The binder, a helical minibinder of 63 residues, covered a largely nonpolar patch of short helices and loops, edged by acidic side chains, near the C-terminal end of the target sequence. The target was a leucine rich repeat (LRR) protein from Streptomyces. Every statement about binding rests on a prediction for the interface, and structures and outcomes alike were computed rather than measured.

Target sequence: MLRRVAARFPGLPAELAATLAQDDDEEVRILLACHHPLAPPQLLLDVFVTRPAHRPHLLTLPAFPRTGWAHLVGHPDTDVRALAAADPTLAEAPVEDPDESVCRAAAANPSLTPEALDALLADSRTAEGAAANPSLPVPRMHALLDRCLNDSAT

Starting binder: MSEEEEKKEDREELEKKEKALEKKIEELEKKSKGSGKFGLDKREIKLMKIFLKRIKKLRKLLA

The predicted pose of the binder on its target:
Amino acid sequence: MLRRVAARFPGLPAELAATLAQDDDEEVRILLACHHPLAPPQLLLDVFVTRPAHRPHLLTLPAFPRTGWAHLVGHPDTDVRALAAADPTLAEAPVEDPDESVCRAAAANPSLTPEALDALLADSRTAEGAAANPSLPVPRMHALLDRCLNDSAT
Amino acid sequence: MSEEEEKKEDREELEKKEKALEKKIEELEKKSKGSGKFGLDKREIKLMKIFLKRIKKLRKLLA
């Protein structure tokens, strides 16, 4: 009981938060991950990987890490692979992953070049990811928008 | 050719495309509901919605 209340406190000192991140009670660890702004990144990763039901909430957290996942690109769980696929430190984004959510996430990887994005926009499996990619240059986005808006005119 | 004038032109262009894209999405969704004979490109509608979200974000950045 008391440890669960402490795990929710945003002002908890970092040393005590680190202790609670290794608590034997899984609920204490989950509460810390979900509520403490300085929850260790390794704890957030562990809860994401081991507790699928908490994934939607974890992804809403400002502190949830978006790098440090590249080593999980081969993970059997598709949600875990998709998170790793978008990691900008990944050497090669897995745009040909058999899972559509993974290859869509790979196509949104900010490290992809504009030339690579052109090819991915032409492929139905990766087009949504490539269109959402922050590295898609503004002039290219204008050209794509013009094509979309003029489609019915032909 | 000031940077501020270039930003204003980009913002206005994106705003025009935003409004046009909203209309096109609405037309395609109506067409989807009104006709079972023509195949729908649901991928195209999804893509347009992604672009709409992006141009709204970009326009706010340029404001």
């Amino acid at each position: 009981m008391l440890r669960r209340v402490a795990a929710r406190f945003p002002g908890l000192p970092a040393e005590l938060a680190a202790t609670l991140a290794q608590d034997d009670d899984e609920e204490v660890r989950i509460l810390l991950a979900c509520h403490h702004p300085l929850a260790p990144p390794q704890l957030l990763l562990d809860v994401f990987v081991t507790r699928p039901a908490h994934r939607p909430h974890l992804l809403t957290l400002p502190a949830f890490p978006r790098t440090g996942w590249a080593h999980l690109v081969g993970h059997p769980d598709t949600d875990v692979r998709a998170l790793a696929a978008a990691d900008p430190t990944l050497a090669e984004a897995p745009v040909e992953d058999p899972d559509e959510s993974v290859c869509r996430a790979a196509a949104a990887n900010p490290s992809l070049t504009p030339e690579a994005l052109d090819a991915l926009l032409a492929d139905s499996r990766t087009a949504e990811g490539a269109a959402a990619n922050p590295s898609l240059p503004v002039p290219r986005m204008h050209a794509l928008l013009d094509r979309c808006l003029n489609d019915s005119a032909t | 050719m000031s940077e501020e004038e270039e930003k204003k032109e980009d913002r206005e262009e994106l705003e025009k495309k935003e409004k046009a894209l909203e209309k096109k999405i609405e037309e395609l969704e109506k067409k989807s509901k009104g006709s079972g004979k023509f195949g729908l490109d649901k991928r195209e509608i999804k893509l347009m919605k992604i672009f709409l979200k992006r141009i709204k974000k970009l326009r706010k950045l340029l404001a």

Below, residues numbered 100 or above belong to the target, and lower numbers to the binder. In the starting design, helix 1 of the binder laid Leu14, Lys17 and Leu21 along the target helix bearing His142, Leu145 and Leu149. Helix 2 set Ile50, Phe51 and Arg54 against the surface around Ala131 and Met141. Each variant was made from, and compared with, the best design at that point, called the parent.

Arg43Lys left the predicted hold of the binder on the target as it was. In helix 2, lysine rested against target Ser124 just as arginine had, consistent with an exchange of one long, positive side chain for another. Small shifts elsewhere, including a salt bridge from binder Lys46 to Glu128, brought no net gain, and the edit was not kept.

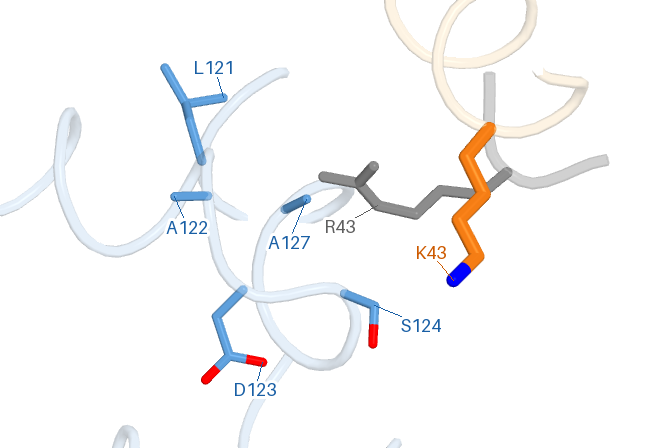
Arg43Lys near target Leu121, Ser124 and Ala127, with the old side chain in gray, the new one in orange and target residues in blue. Dashes in these pictures mark polar contacts in a single prediction; a bond that most other predictions lack is treated as absent in the text.

Leu21Phe + Arg43Trp + Ile50Ala + Ile55Leu appeared to impair predicted binding. In the parent, Leu21 and Ile55 met target Leu145 from different helices, Arg43 touched Ser124, and Ile50 covered Glu128, Ala131 and Ala132. The variant could not be placed reliably on the target. It added aromatic bulk at two sites and removed packing surface at another, but no single edit could be blamed.

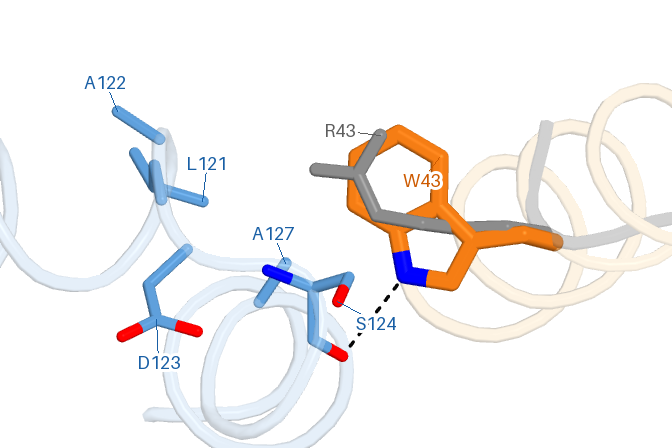
Arg43Trp beside target Leu121, Asp123, Ser124 and Ala127.

In the Lys46Ala variant, the modelled association with the target was about as strong as in the parent. The helix 2 lysine had lain against target Glu128, which alanine hardly reached. That contact seemed to contribute little in this design, and the parent was retained.

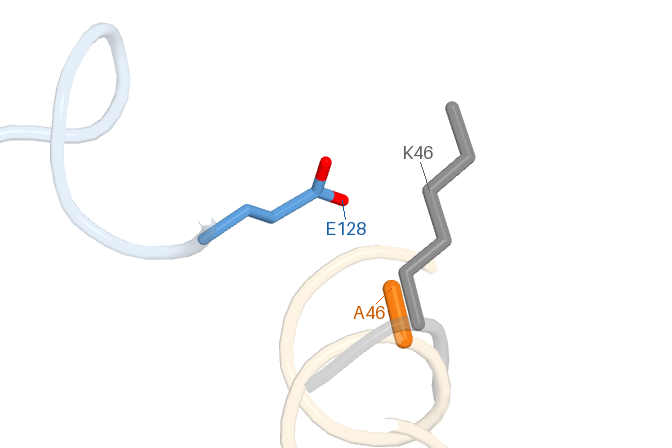
Lys46Ala beside target Glu128.

Variant Lys17Pro was predicted to lower affinity. From helix 1, Lys17 had hydrogen-bonded to the side chain and backbone of target His142, formed a salt bridge with Asp146, and lain across Leu145 and Leu149. Proline can supply neither the charge nor the hydrogen bond donors and tends to distort a helix. No dependable bound structure emerged.

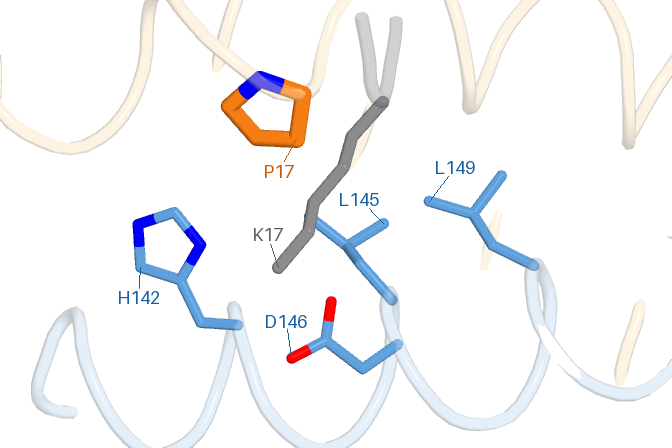
Lys17Pro with target His142, Leu145, Asp146 and Leu149.

Glu44Leu loosened the binder's predicted hold. The helix 2 glutamate had sat close to the like charge of target Asp151, so removing it might have been expected to help. Instead the binding position became uncertain, a result that the parent's contacts did not explain.

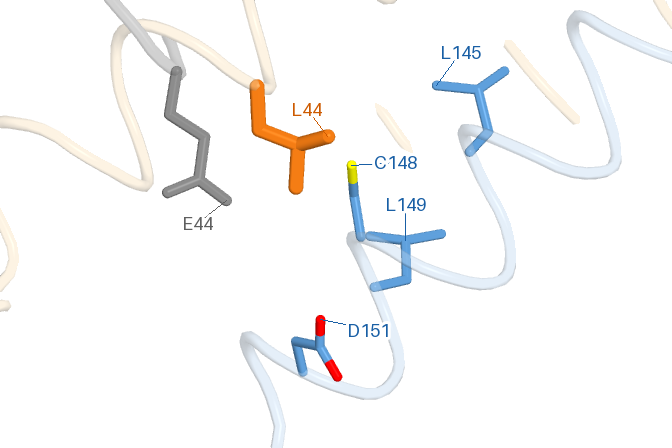
Glu44Leu with target Leu145, Cys148, Leu149 and Asp151.

Ile50Trp appeared to weaken binding in the model. Isoleucine had fitted against target Glu128, Ala131 and Ala132, where small side chains let the helices approach closely. The much larger indole ring may have prevented that approach, although there was no reliable pose in which to check this.

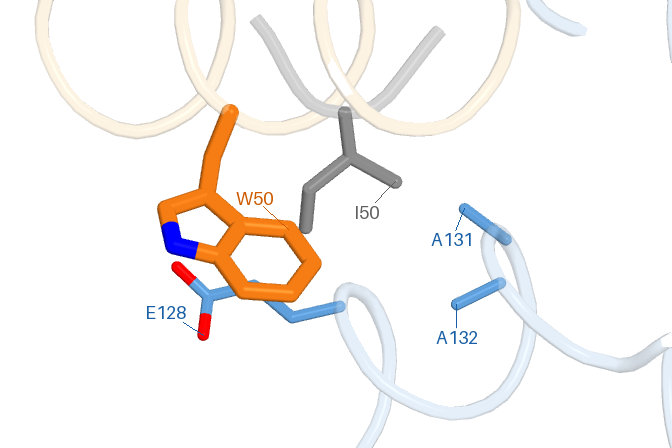
Ile50Trp facing target Glu128, Ala131 and Ala132.

In the Glu44Pro + Leu47Val + Ile50Leu + Phe51His variant, computed binding was weaker than in the parent. All the edits lay in helix 2, where Leu47 had only grazed the target and Phe51 had nestled among Ala131, Met141, Leu144 and Leu145. A polar histidine in that nonpolar site and a proline within the helix were both plausible causes, but neither was isolated, and the complex was poorly defined.

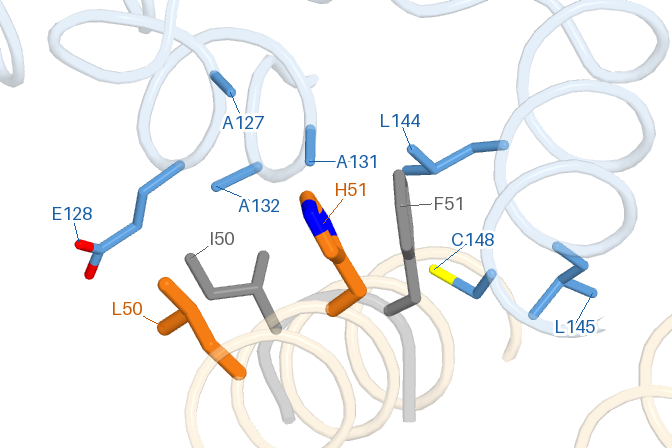
Phe51His and Ile50Leu with target Glu128, Ala131, Ala132, Leu144 and Leu145.

Variant Lys17Ile was classed by the prediction as affinity-lowering, and its placement was unresolved. Isoleucine offered hydrocarbon for target Leu145 and Leu149, but no amino group for His142 or Asp146. Together with the proline result, this suggested that the position depended on the reach and charged tip of lysine.

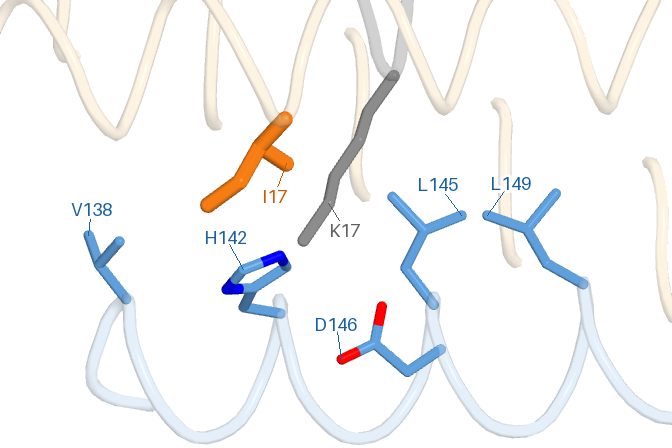
Lys17Ile with target His142, Leu145, Asp146 and Leu149.

Leu21Gly + Phe51Met + Arg54Phe + Ile55Asn left the modelled grip looser than the parent's. Leu21, Phe51 and Ile55 had surrounded target Leu145, while Arg54 hydrogen-bonded to the backbone of Ala131 and Asn133. The edits thinned that nonpolar cluster and removed the donor at position 54, and either change might explain why no settled pose was found.

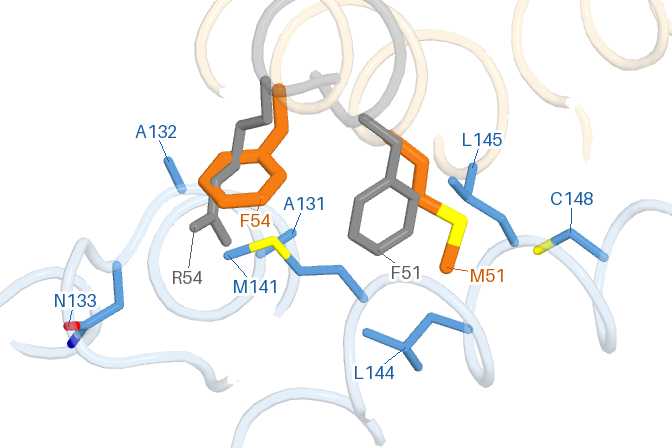
Arg54Phe and Phe51Met with target Ala131, Asn133, Met141 and Leu145.

Arg54Asn appeared to improve predicted binding greatly. Asparagine kept the hydrogen bonds from helix 2 to the backbone of target Ala131 and Asn133, and lay against Ala131 and Ala132 where arginine had touched Ala132 and Met141. On helix 1, Leu14 gained contact with Met141, Leu21 reached Cys148, and Lys24 bonded to the Leu149 backbone, while on helix 2 Phe51 lost Ala131. A shorter, less flexible donor probably satisfied the same backbone while letting the binder settle closer. This variant became the parent.

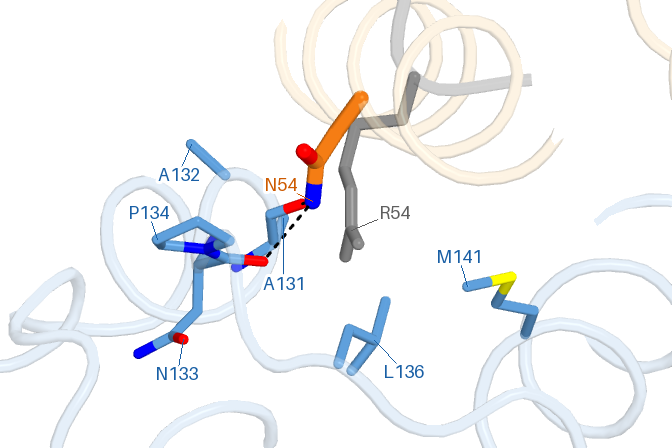
Arg54Asn with target Ala131, Ala132, Asn133 and Met141.

In the Leu14Asp + Lys46Glu + Leu47Met + Phe51Val variant, the predicted association was far weaker than in the parent, with no trustworthy pose. Leu14 had covered target Met141 and His142, Lys46 had paired with Glu128, Leu47 had touched Ala127 and Glu128, and Phe51 had filled the nonpolar site around Leu144. The edits put a charge against methionine, faced one glutamate with another and shrank the central ring to a small branched group. Their separate costs were unknown.

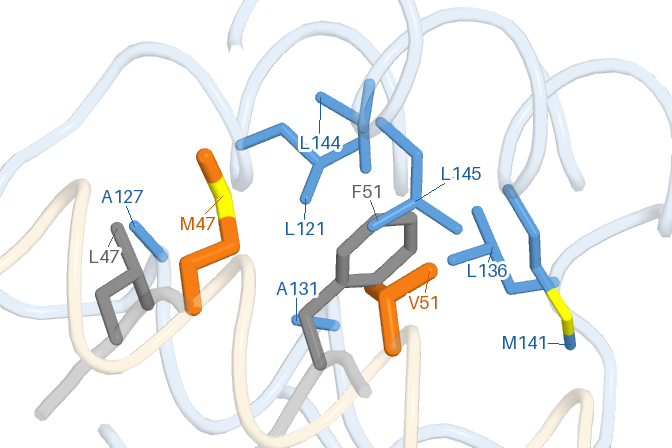
Phe51Val and Leu47Met with target Ala127, Leu136, Met141, Leu144 and Leu145.

Variant Asp10Glu + Glu44Arg + Leu47Phe + Ile55Thr was predicted to enhance affinity. Phe47 kept leucine's contacts with target Ala127 and Glu128 and extended to Leu121, Ala131 and Leu144. In helix 1, Glu10 preserved a hydrogen bond to His142 and added contact with Val138. Arg44 only brushed Asp151, Ala153 and Thr154, and Thr55 held Met141 but gave up Leu145. The wider nonpolar coverage by Phe47 was an attractive explanation, though it was not tested alone. All four edits were carried into the new parent.

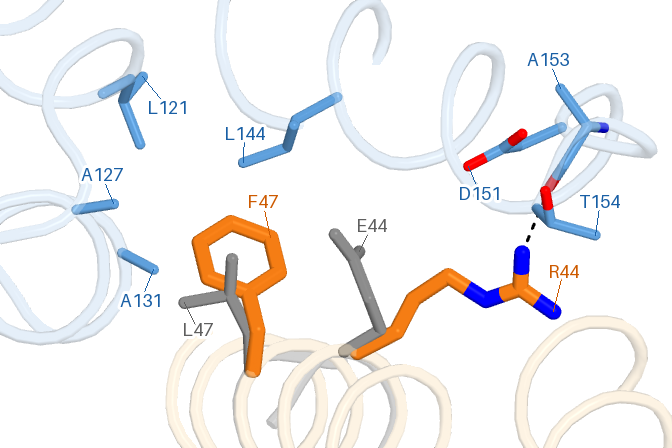
Leu47Phe and Glu44Arg with target Leu121, Ala127, Ala131, Leu144 and Asp151.

Ser32Ala + Phe38Thr + Met48Leu + Ile50Ala left the computed hold essentially unchanged. Position 32 in helix 1 and position 38 in the loop made no lasting target contact before or after. Leu48 touched target Cys148 as methionine had, and Ala50 kept Glu128 but lost Ala132. Elsewhere, binder Arg43 gained a salt bridge with Glu100, while Lys46 came near the like charge of Arg104 and Lys24 lost its bond to the Leu149 backbone. Gains and losses may have cancelled, and the edits were not kept.

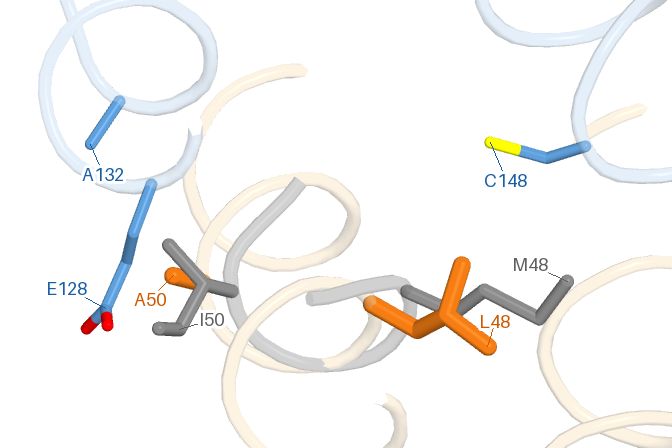
Ile50Ala and Met48Leu with target Glu128, Ala132 and Cys148.

Ala20Arg appeared to impair modelled binding. Both side chains lay against target Leu149 from helix 1, and no other contact changed, so the contacts did not account for the loss. A long, charged residue may simply have been a poorer neighbour for leucine than a methyl group.

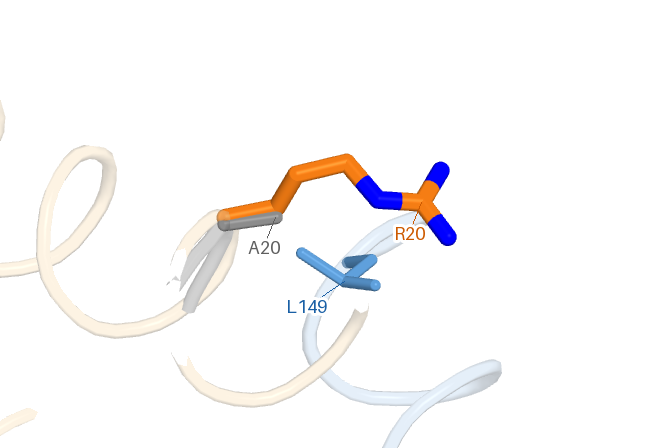
Ala20Arg beside target Leu149.

In the Leu14Val + Phe47Leu + Ile50Leu + Phe51Tyr variant, binding was expected to be far weaker than in the parent. The two phenylalanines had together covered the nonpolar surface from target Leu121 to Leu145. The variant removed one ring, gave the other a hydroxyl that would be costly to bury, and shortened the side chain facing Met141 and His142. Its position on the target was uncertain, and these possible causes could not be separated.

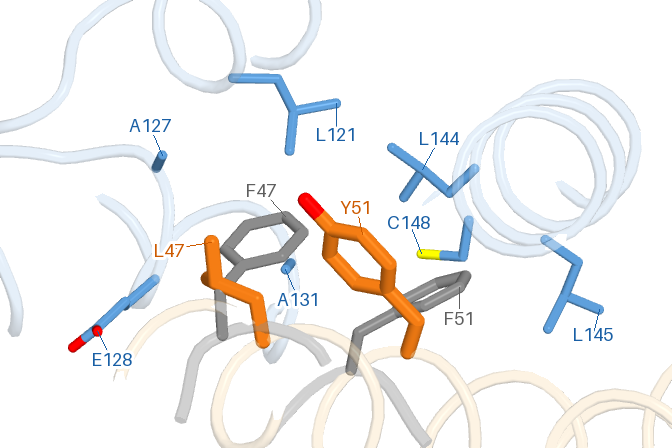
Phe51Tyr and Phe47Leu with target Leu121, Ala127, Ala131, Leu144 and Leu145.

Variant Lys17Asn + Lys37Ser + Arg44Ala + Thr55Phe was computed to lower affinity sharply and gave no reliable complex. In the parent, loop residue Lys37 had no stable target contact and Arg44 only a marginal one. Suspicion therefore fell on the loss of the salt bridge from Lys17 to target Asp146, in line with the earlier edits there, or on crowding of Met141 by Phe55.

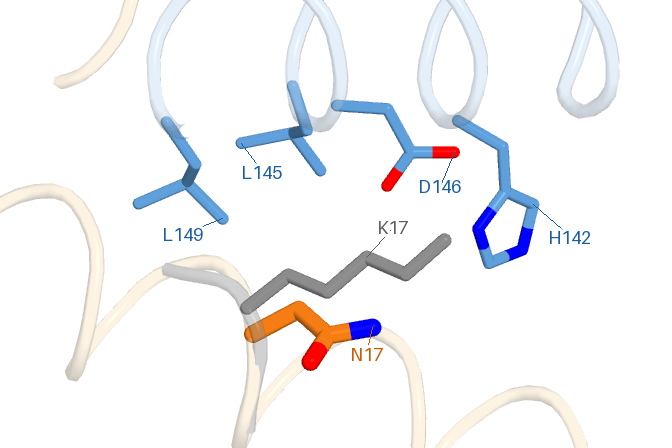
Lys17Asn, overlaid on the parent's pose, with target His142, Leu145, Asp146 and Leu149.

Ile50Ala alone left the predicted hold much looser. Alanine still touched target Glu128 but no longer reached Ala132, and binder Phe47 lost contact with Leu121, suggesting that isoleucine helped to seat this part of helix 2. Yet the same edit had been tolerated alongside Ser32Ala + Phe38Thr + Met48Leu. Its cost thus depended on context, and the contacts did not establish what had compensated.

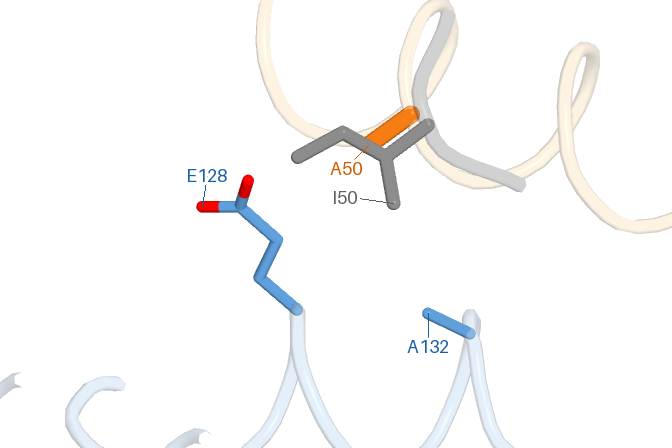
Ile50Ala facing target Glu128 and Ala132.

Met48Leu appeared to have no real effect on predicted binding. Either nonpolar side chain could rest on target Cys148 from helix 2. Binder Leu21 lost Cys148 and Phe47 lost Leu121 and Leu144 without evident penalty, which argued against blaming the Ile50Ala result on the Leu121 contact alone. The parent kept its methionine.

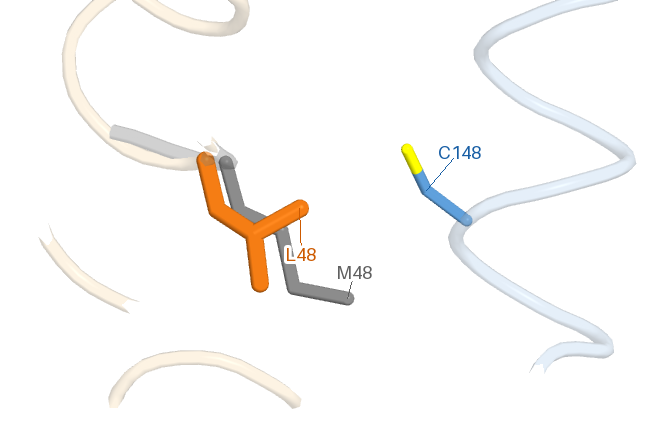
Met48Leu beside target Cys148.

In the Leu14Arg + Leu21Ala + Arg44Ile + Leu58Ile variant, the modelled association was far weaker than in the parent. Leu14 and Leu58 had flanked target Met141, and Leu21 had spanned Leu145, Cys148 and Leu149, whereas Arg44 was peripheral. A charge at position 14 and a truncation at 21 plausibly disrupted the nonpolar face of helix 1, but no credible pose was available to confirm it.

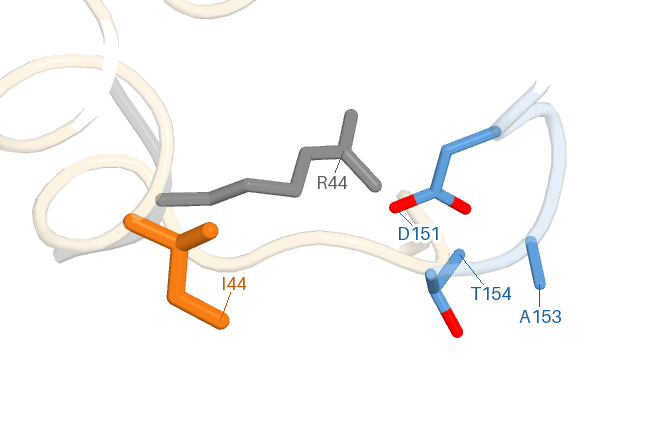
Arg44Ile, overlaid on the parent's pose, with target Asp151, Ala153 and Thr154.

The best design overall carried Asp10Glu + Glu44Arg + Leu47Phe + Arg54Asn + Ile55Thr. It was predicted to bind far better than the starting design, and its interface was modelled with confidence.

Final binder: MSEEEEKKEEREELEKKEKALEKKIEELEKKSKGSGKFGLDKRRIKFMKIFLKNTKKLRKLLA

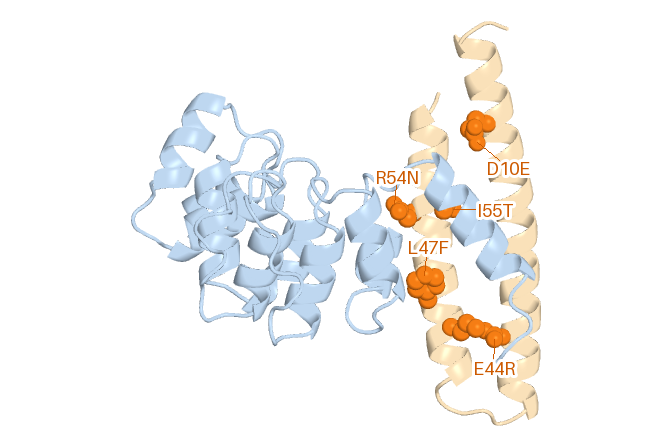
The whole final complex, with the target in pale blue, the binder in pale orange and side chains that differ from the start as orange spheres.

The predictions favored a binder with a nonpolar core of contacts and well-placed polar groups at its rim. On helix 2, the clearest gain came from a short hydrogen bond donor, Asn54, facing the backbone of target Ala131 and Asn133. Phe47 and Phe51 covered the surface formed by Leu121, Ala131, Met141, Leu144 and Leu145, although the evidence for both came from combined edits. Position 50 was best served by a medium-sized isoleucine, and position 48 accepted methionine or leucine. On helix 1, the favored arrangement was Lys17 reaching target His142 and Asp146, leucines at 14 and 21, and a small alanine at 20.

As single edits, the predictions disfavored proline or isoleucine at 17, arginine at 20, leucine at 44, and tryptophan or alanine at 50. With less certainty about the cause, they also disfavored every combination that replaced the binder's Leu14, Leu21 or Phe51.